# Mutating a minibinder against a Bacteroides DUF3737 protein

A tyrosine sits in a loop of this target, a DUF3737 family protein from Bacteroides, amid aromatic and acidic side chains. Facing it is an 87-residue minibinder.

Target: MLRIEGKQIEAVDLDYLKREPDVIINTLNFELYSGLSIKQSIIDRLDLPAFLFHSEVVIRDCIIKEVQLSYCWFINGLEFTNNTILQEATFEAGGHNKKPFIMKENIFHGFLNFFDCQFGDTVYFSNNTLLEGCNLLGNKGEGYETLFDNGIIQHGNKGKLDLE

Starting binder: MRNYRFLLHVRHDDETGRARATVKLLDDGDEVQIEVEFEAPRRSDAMRLALDIQPIISALLGDDVELDVVRMKKRRRELSIEFDLRR

Predicted structure:
Amino acid sequence: MLRIEGKQIEAVDLDYLKREPDVIINTLNFELYSGLSIKQSIIDRLDLPAFLFHSEVVIRDCIIKEVQLSYCWFINGLEFTNNTILQEATFEAGGHNKKPFIMKENIFHGFLNFFDCQFGDTVYFSNNTLLEGCNLLGNKGEGYETLFDNGIIQHGNKGKLDLE
Amino acid sequence: MRNYRFLLHVRHDDETGRARATVKLLDDGDEVQIEVEFEAPRRSDAMRLALDIQPIISALLGDDVELDVVRMKKRRRELSIEFDLRR
């Protein structure tokens, strides 16, 4: 389990993961076998596109400038709770979770992108503030619509959840 | 120490479900190219399958391989990743 707690980090990216002794990773195909826990931290870039996360991913109580998690597989789910994102966040073409995908009590200052997601287990999306909206529930009919194989539970959000 | 450049390019057609992954291994002006056509439901499935080509090539080279991502380009139907590979 990689634990990042109470830190100020310029980038959590492949190079960061490769330097950490508690990380079990295949850097050829971007498969992370160890869990990832990021708490109470300030991060400029969370930048792990095309990663397959085999274990839990917990991101809680953080301030993050930009999130790039496109093409990511969250096999053991995601907890993304009580974070403030200062710019854009993208989970485009992601999901593939066999455990809940949880986003609660976050503040997104930039657009939150879920284009082409395939969610294999329940998505919980509640009490988030979206200053520039997101496309979780609709993408203007541009194809590749987000799939919810086990549904979505959403409530208490402020901001648009669809592009119409 | 030898340096190779890997280029992985994945293209997916959402109307047909056809995907193409092209892997180029570039060494001092020479290249070896592998091209695979397959079916995948979405871009994410195609990308995941294509990424598994890289470990196979590494195993065929018989080396401890270290990859550094040089560039990632993302478009609606395609993804390109360029790596430096060191032995």
């Amino acid at each position: 389990m990689l634990r990042i707690e109470g830190k100020q980090i310029e980038a959590v990216d492949l190079d960061y993961l490769k330097r950490e002794p508690d990380v079990i990773i295949n850097t050829l195909n971007f498969e992370l076998y160890s869990g990832l826990s990021i708490k109470q931290s300030i991060i400029d870039r969370l930048d792990l596109p095309a990663f397959l996360f085999h274990s839990e991913v917990v991101i809680r109580d953080c301030i993050i400038k930009e999130v790039q998690l496109s093409y990511c597989w969250f096999i053991n789910g995601l907890e993304f709770t009580n974070n403030t994102i200062l710019q854009e966040a993208t989970f485009e073409a992601g999901g593939h979770n066999k455990k809940p995908f949880i986003m609660k009590e976050n503040i997104f200052h930039g657009f939150l992108n879920f284009f082409d997601c395939q969610f294999g287990d329940t998505v919980y999306f509640s009490n988030n503030t979206l200053l520039e909206g997101c496309n979780l529930l609709g993408n203007k009919g541009e194809g590749y619509e987000t799939l919810f194989d086990n549904g979505i539970i959403q409530h208490g959000n402020k901001g648009k959840l669809d592009l119409e | 120490m030898r340096n190779y450049r890997f280029l992985l390019h994945v293209r997916h057609d959402d109307e047909t479900g056809r995907a193409r992954a092209t892997v180029k291994l570039l060494d001092d002006g020479d290249e070896v190219q592998i091209e695979v056509e397959f079916e995948a439901p979405r871009r994410s499935d195609a990308m995941r399958l294509a990424l598994d080509i890289q470990p196979i090539i590494s195993a065929l080279l018989g080396d401890d391989v270290e990859l550094d991502v040089v560039r990632m380009k993302k478009r609606r139907r395609e993804l390109s990743i360029e790596f430096d590979l060191r032995r």

Every structure and change in binding here is computed, not measured. Each step mutates the baseline, the best binder so far. Mutated residues always belong to the binder.

## Asp14 to Pro

Q: Asp14, in a loop, rests against target Tyr144. Does proline compromise binding?

A: No, predicted binding strengthens, and the mutation stays. Pro14 makes no steady contact, but binder His12 now meets that tyrosine. Proline may help by stiffening the loop.

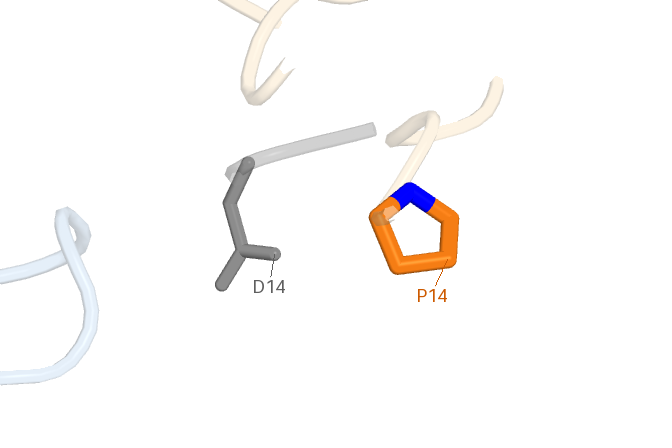
Asp14 to Pro, with the old side chain gray and the new orange; target residues, blue elsewhere, are too distant to appear. The close-ups each come from a single predicted structure, whose polar contacts are dashed; the text follows the consensus of the predictions, so the two can differ.

## Arg48 to Lys, Val69 to Ile, Lys74 to Ala

Q: Helical Arg48 hydrogen-bonds to the target's backbone at Asn29 and Ala50. Val69 touches target Phe30, and Lys74 pairs with target Glu92. What's the verdict?

A: Unfavourable, with weaker predicted binding. Ile69 adds target Leu14, but Ala74 loses the salt bridge and Lys48 the backbone bonds, which probably need arginine's forked tip.

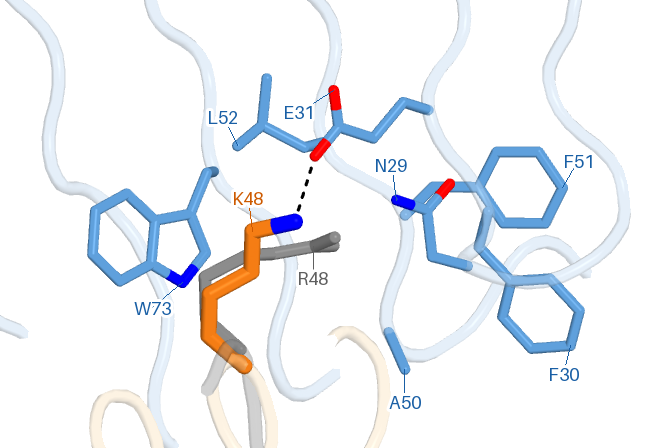
Arg48 to Lys, near target Asn29, Glu31 and Ala50.

## Leu51 to Arg, Leu67 to Phe, Met72 to Phe

Q: These touch target Asn29 and Phe30, Leu28, and Pro49, respectively. Does the target get a stronger partner?

A: No, a far weaker one in the model. The phenylalanines keep the old contacts. Arg51 abandons leucine's and bonds to target Ala50's backbone, apparently displacing binder Arg48.

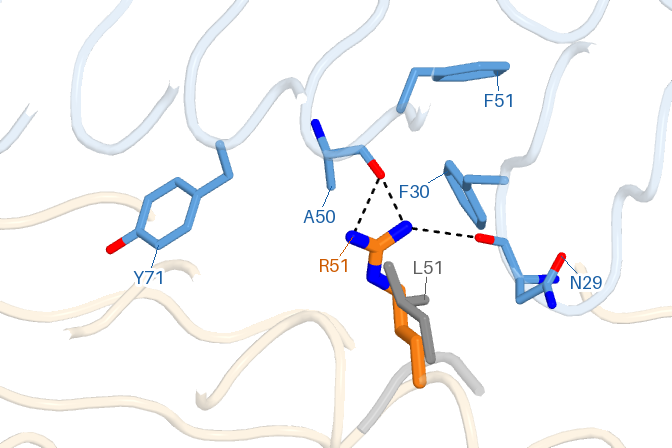
Leu51 to Arg, near target Asn29, Phe30 and Ala50.

## Arg43 to Ser, Asp45 to Glu, Lys74 to Pro

Q: Arg43 binds target Tyr71, Glu92 and Asp116, Asp45 grazes target Gln118, and Lys74 pairs with Glu92. Does binding suffer?

A: No, it is predicted to improve, and all three carry forward. Salt bridges vanish, but the longer Glu45 reaches target Trp73 and hydrogen-bonds to Gln118, while Pro74 nestles against target Pro49, Gln68 and Tyr71. Closer fit may outweigh charge pairing.

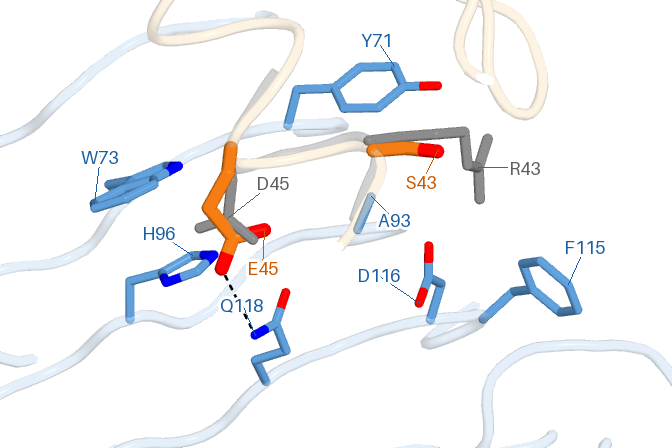
Arg43 to Ser and Asp45 to Glu, near target Tyr71, Asp116 and Gln118.

## Gly17 to Arg, Met72 to Val, Arg75 to Gly, Phe83 to Tyr

Q: Among these strand residues, Gly17 has no steady contact, Met72 touches target Phe30 and Pro49, Arg75's backbone binds target Tyr71, and Phe83 skims target Leu28. How do the replacements fare?

A: Favourably: modelled binding improves, making this the baseline. Val72 and Gly75 preserve their contacts. The gain may come from Arg17 reaching target Tyr144 and Tyr83 hydrogen-bonding to Leu28's backbone.

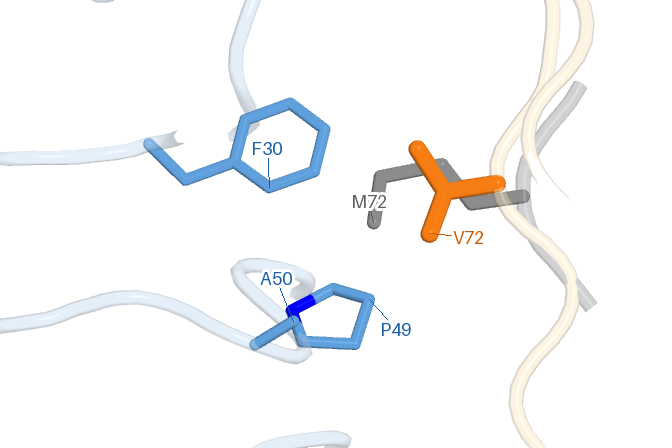
Met72 to Val, near target Phe30 and Pro49.

## Arg17 to Phe, Arg48 to Asn, Leu51 to Phe, Glu78 to Leu

Q: In order, these contact the target's Tyr144, Asn29 and Ala50, Asn29 and Phe30, and Tyr71. Is this a stronger partner?

A: No, a far weaker one is predicted. The model cannot place the binder reliably, so new contacts are unknown. Asparagine may be too short to replace Arg48.

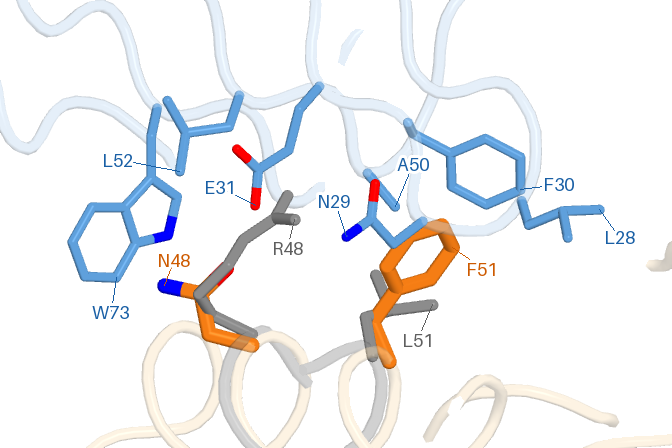
Arg48 to Asn and Leu51 to Phe, overlaid on the earlier pose near target Asn29, Phe30 and Ala50.

## Ser44 to Gly, Pro74 to Val, Arg77 to Tyr, Glu78 to Ser

Q: Ser44 hydrogen-bonds to target His96, and Pro74 touches target Pro49, Gln68 and Tyr71. The backbones of Arg77 and Glu78 bind Tyr71, and Arg77 also contacts target Phe115 and Asp116. Is binding compromised?

A: No, predicted binding is intact but no better, so the baseline stands. Gly44 loses its hydrogen bonds, yet Val74 keeps Pro49 and Tyr71, and Tyr77 keeps Phe115. The surviving backbone bonds may cushion the change.

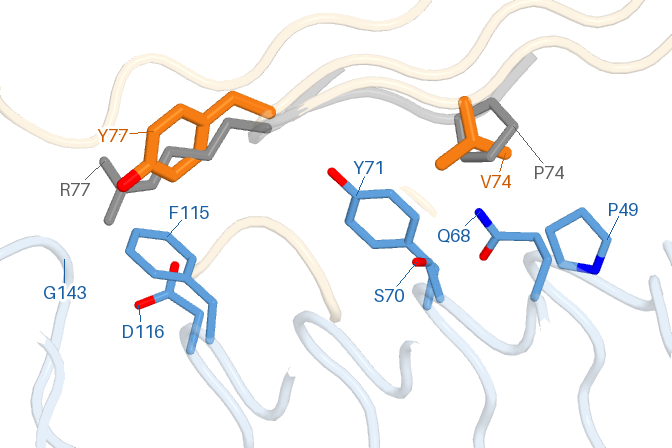
Arg77 to Tyr and Pro74 to Val, near target Pro49, Tyr71 and Phe115.

## Ser43 to Leu, Ser44 to Ala, Glu45 to Asp, Pro74 to Lys

Q: Ser43 brushes target Tyr71, Ser44 and Glu45 hydrogen-bond to target Gln118, and Pro74 touches target Pro49. What's the verdict?

A: Very unfavourable, with much weaker computed binding. Leu43 meets Tyr71 and Lys74 regains target Glu92, but the Gln118 bonds and Pro49 contact go. A salt bridge seems poor compensation.

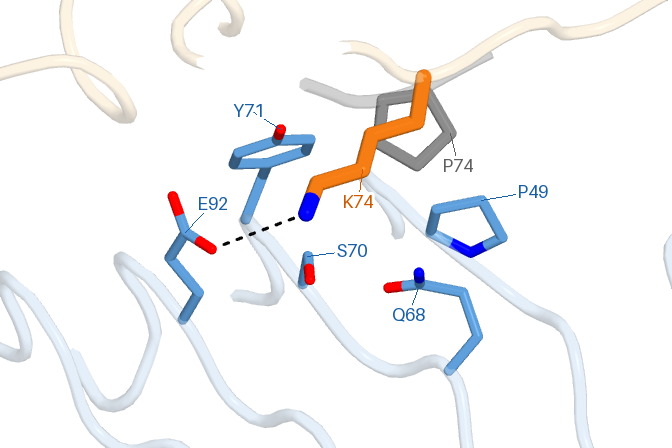
Pro74 to Lys, near target Pro49, Tyr71 and Glu92.

## Arg17 to Val, Arg42 to Lys, Arg76 to Phe, Leu79 to Met

Q: Arg17 and loop residue Arg42 touch target Tyr144, and Arg42 also binds target Glu145's backbone. Arg76 pairs with target Glu92, and Leu79 touches target Ala50. Does the target gain a stronger partner?

A: No, a much weaker one, by prediction. Met79 holds its contact, but Val17 disengages, Phe76 loses the salt bridge, and Lys42 pairs only with target Asp116. Charge alone seemingly cannot replace arginine.

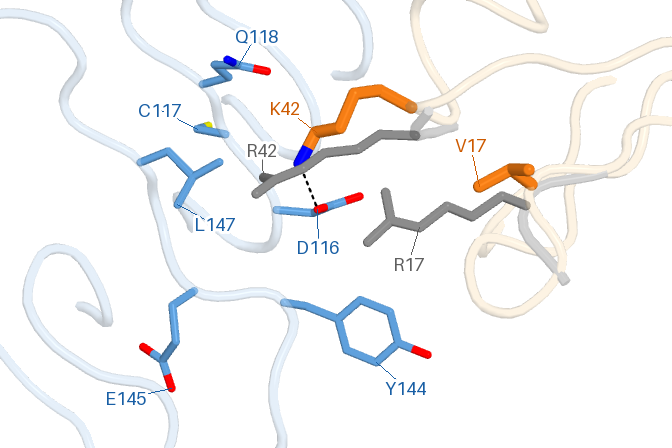
Arg42 to Lys and Arg17 to Val, near target Asp116, Tyr144 and Glu145.

## Val70 to Ala

Q: This strand residue has no steady target contact. Does trimming it compromise binding?

A: No, predicted binding holds level, and the baseline stays. Alanine makes none either, so probably little is at stake.

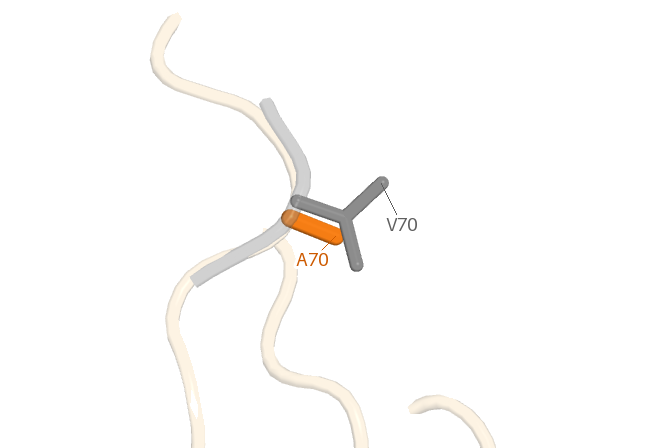
Val70 to Ala, with no target residue near enough to draw.

## Leu8 to Ser

Q: Leu8, on the first strand, also lacks a steady target contact. What's the verdict?

A: Neutral. Modelled binding is essentially unchanged, and leucine stays. Ser8 remains off the interface, and new hydrogen bonds from binder Ser44 bring no evident benefit.

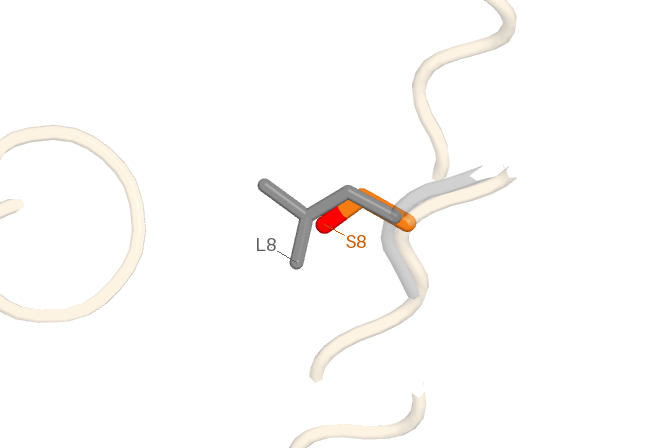
Leu8 to Ser, with no target residue within drawing range.

## Arg42 to Lys, Glu45 to Asp, Gln54 to Asp, Arg77 to Pro

Q: Arg42 lies along target Tyr144 and Leu147, Glu45 binds target Gln118, Gln54 grazes target Leu28, and Arg77's backbone binds target Tyr71. Is this a stronger partner?

A: No, it is expected to be far weaker. Lys42 leaves Tyr144 and Leu147, Asp45 falls short of Gln118, and Pro77 loses the backbone bond, plausibly because proline has no amide hydrogen.

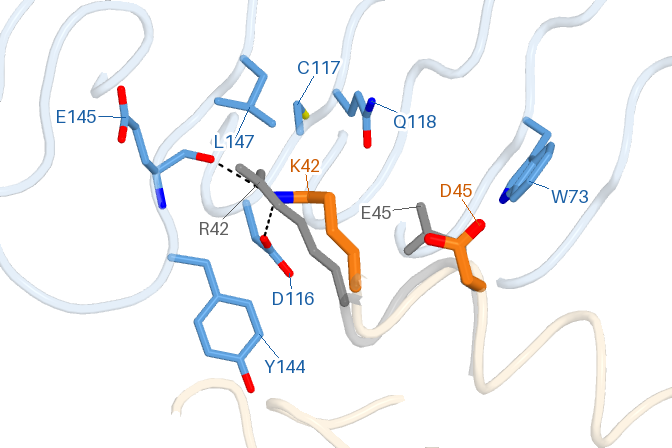
Arg42 to Lys and Glu45 to Asp, near target Gln118, Tyr144 and Leu147.

## Pro41 to Lys, Leu67 to Val, Val69 to Thr, Arg77 to Tyr

Q: Pro41 skims target Tyr144, Leu67 and Val69 touch target Leu28, and Arg77 contacts target Tyr71, Phe115 and Asp116. Does binding suffer?

A: No, predicted binding strengthens, and all four are kept. Val67 retains Leu28, Thr69 disengages, and Tyr77 retains Tyr71 and Phe115. Tyr77 also appeared in a neutral step, so the gain may owe more to Lys41's new hydrogen bond with target Gln118.

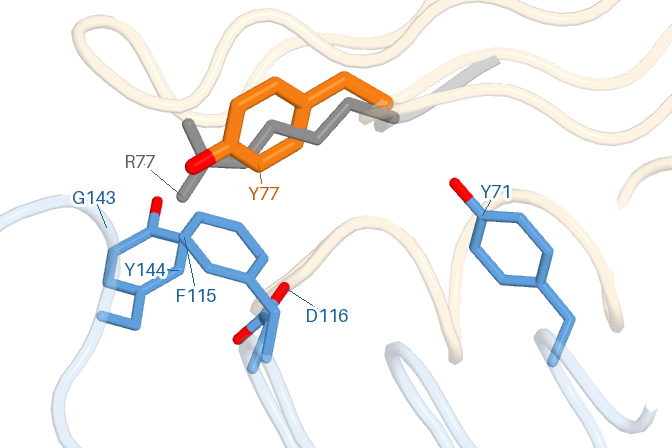
Arg77 to Tyr, near target Tyr71, Phe115 and Asp116.

## Pro14 to Asp, Lys41 to Pro, Glu45 to Asp, Tyr77 to Arg

Q: Pro14 now touches target Tyr144, Lys41 and Glu45 bind target Gln118, and Tyr77 contacts target Tyr71 and Phe115. What's the verdict on these reversions?

A: Strongly unfavourable, with far weaker predicted binding. Asp14 loosens from Tyr144, and Arg77 swaps Tyr71 for target Glu92 and Glu142. Both mutated Gln118 partners let go, a likely contributor.

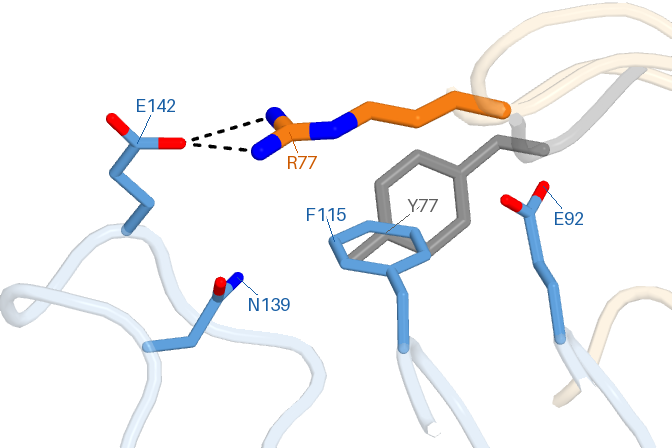
Tyr77 to Arg, with the old binder overlaid on the new pose near target Glu92, Phe115 and Glu142.

## Glu45 to Asp, Gln54 to Gly, Pro74 to Arg, Tyr77 to Gly

Q: These contact target Gln118, Leu28, Pro49 and Phe115, respectively. Does the target get a stronger partner?

A: No, a weaker one in the model. Arg74 keeps Pro49 and gains a salt bridge to target Asp47, but the other three contacts fade, probably because the shorter residues cannot reach.

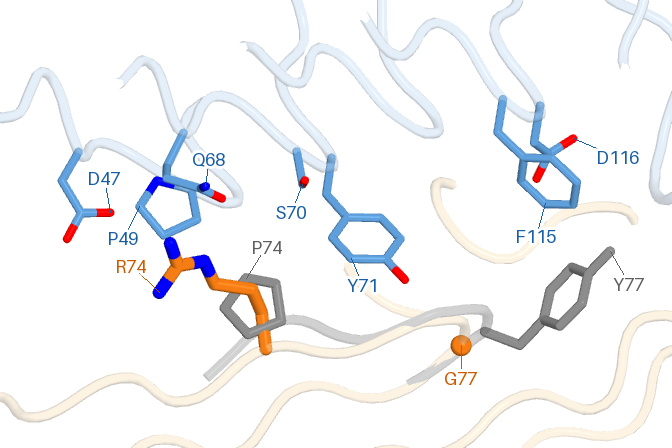
Pro74 to Arg and Tyr77 to Gly, near target Asp47, Pro49 and Phe115.

## What this target wants

The best design comes from the step introducing Lys41, Val67, Thr69 and Tyr77. Its modelled interface is confident, and its predicted binding is far better than the starting binder's.

Final binder: MRNYRFLLHVRHDPETRRARATVKLLDDGDEVQIEVEFEAKRSSEAMRLALDIQPIISALLGDDVEVDTVRVKPGRYELSIEYDLRR

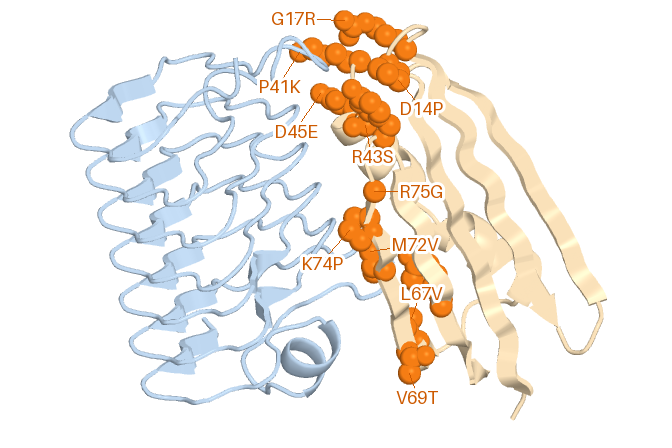
The final complex, target pale blue and binder pale orange, with side chains changed from the start as orange spheres.

Most mutations came in groups, so individual credit is tentative. The predictions favor binder arginines at 42 and 48, which combine broad contact with hydrogen bonds to the target's backbone. They also favor Lys41 and Glu45, long enough to reach target Gln118, and proline at 14, the only gain shown in isolation.

Nonpolar binder residues, including Leu51, Val67, Val70 and Val72, cover the target's Leu28 and Phe30 patch, helped by Tyr83. Compact Pro74 fits beside target Pro49, while the binder backbone at 75, 77 and 78 holds target Tyr71.

The predictions argue against lysine at 42, shorter residues at 48, aspartate at 45, bulkier ones at 51, proline at 77, and trading a close fit for a salt bridge.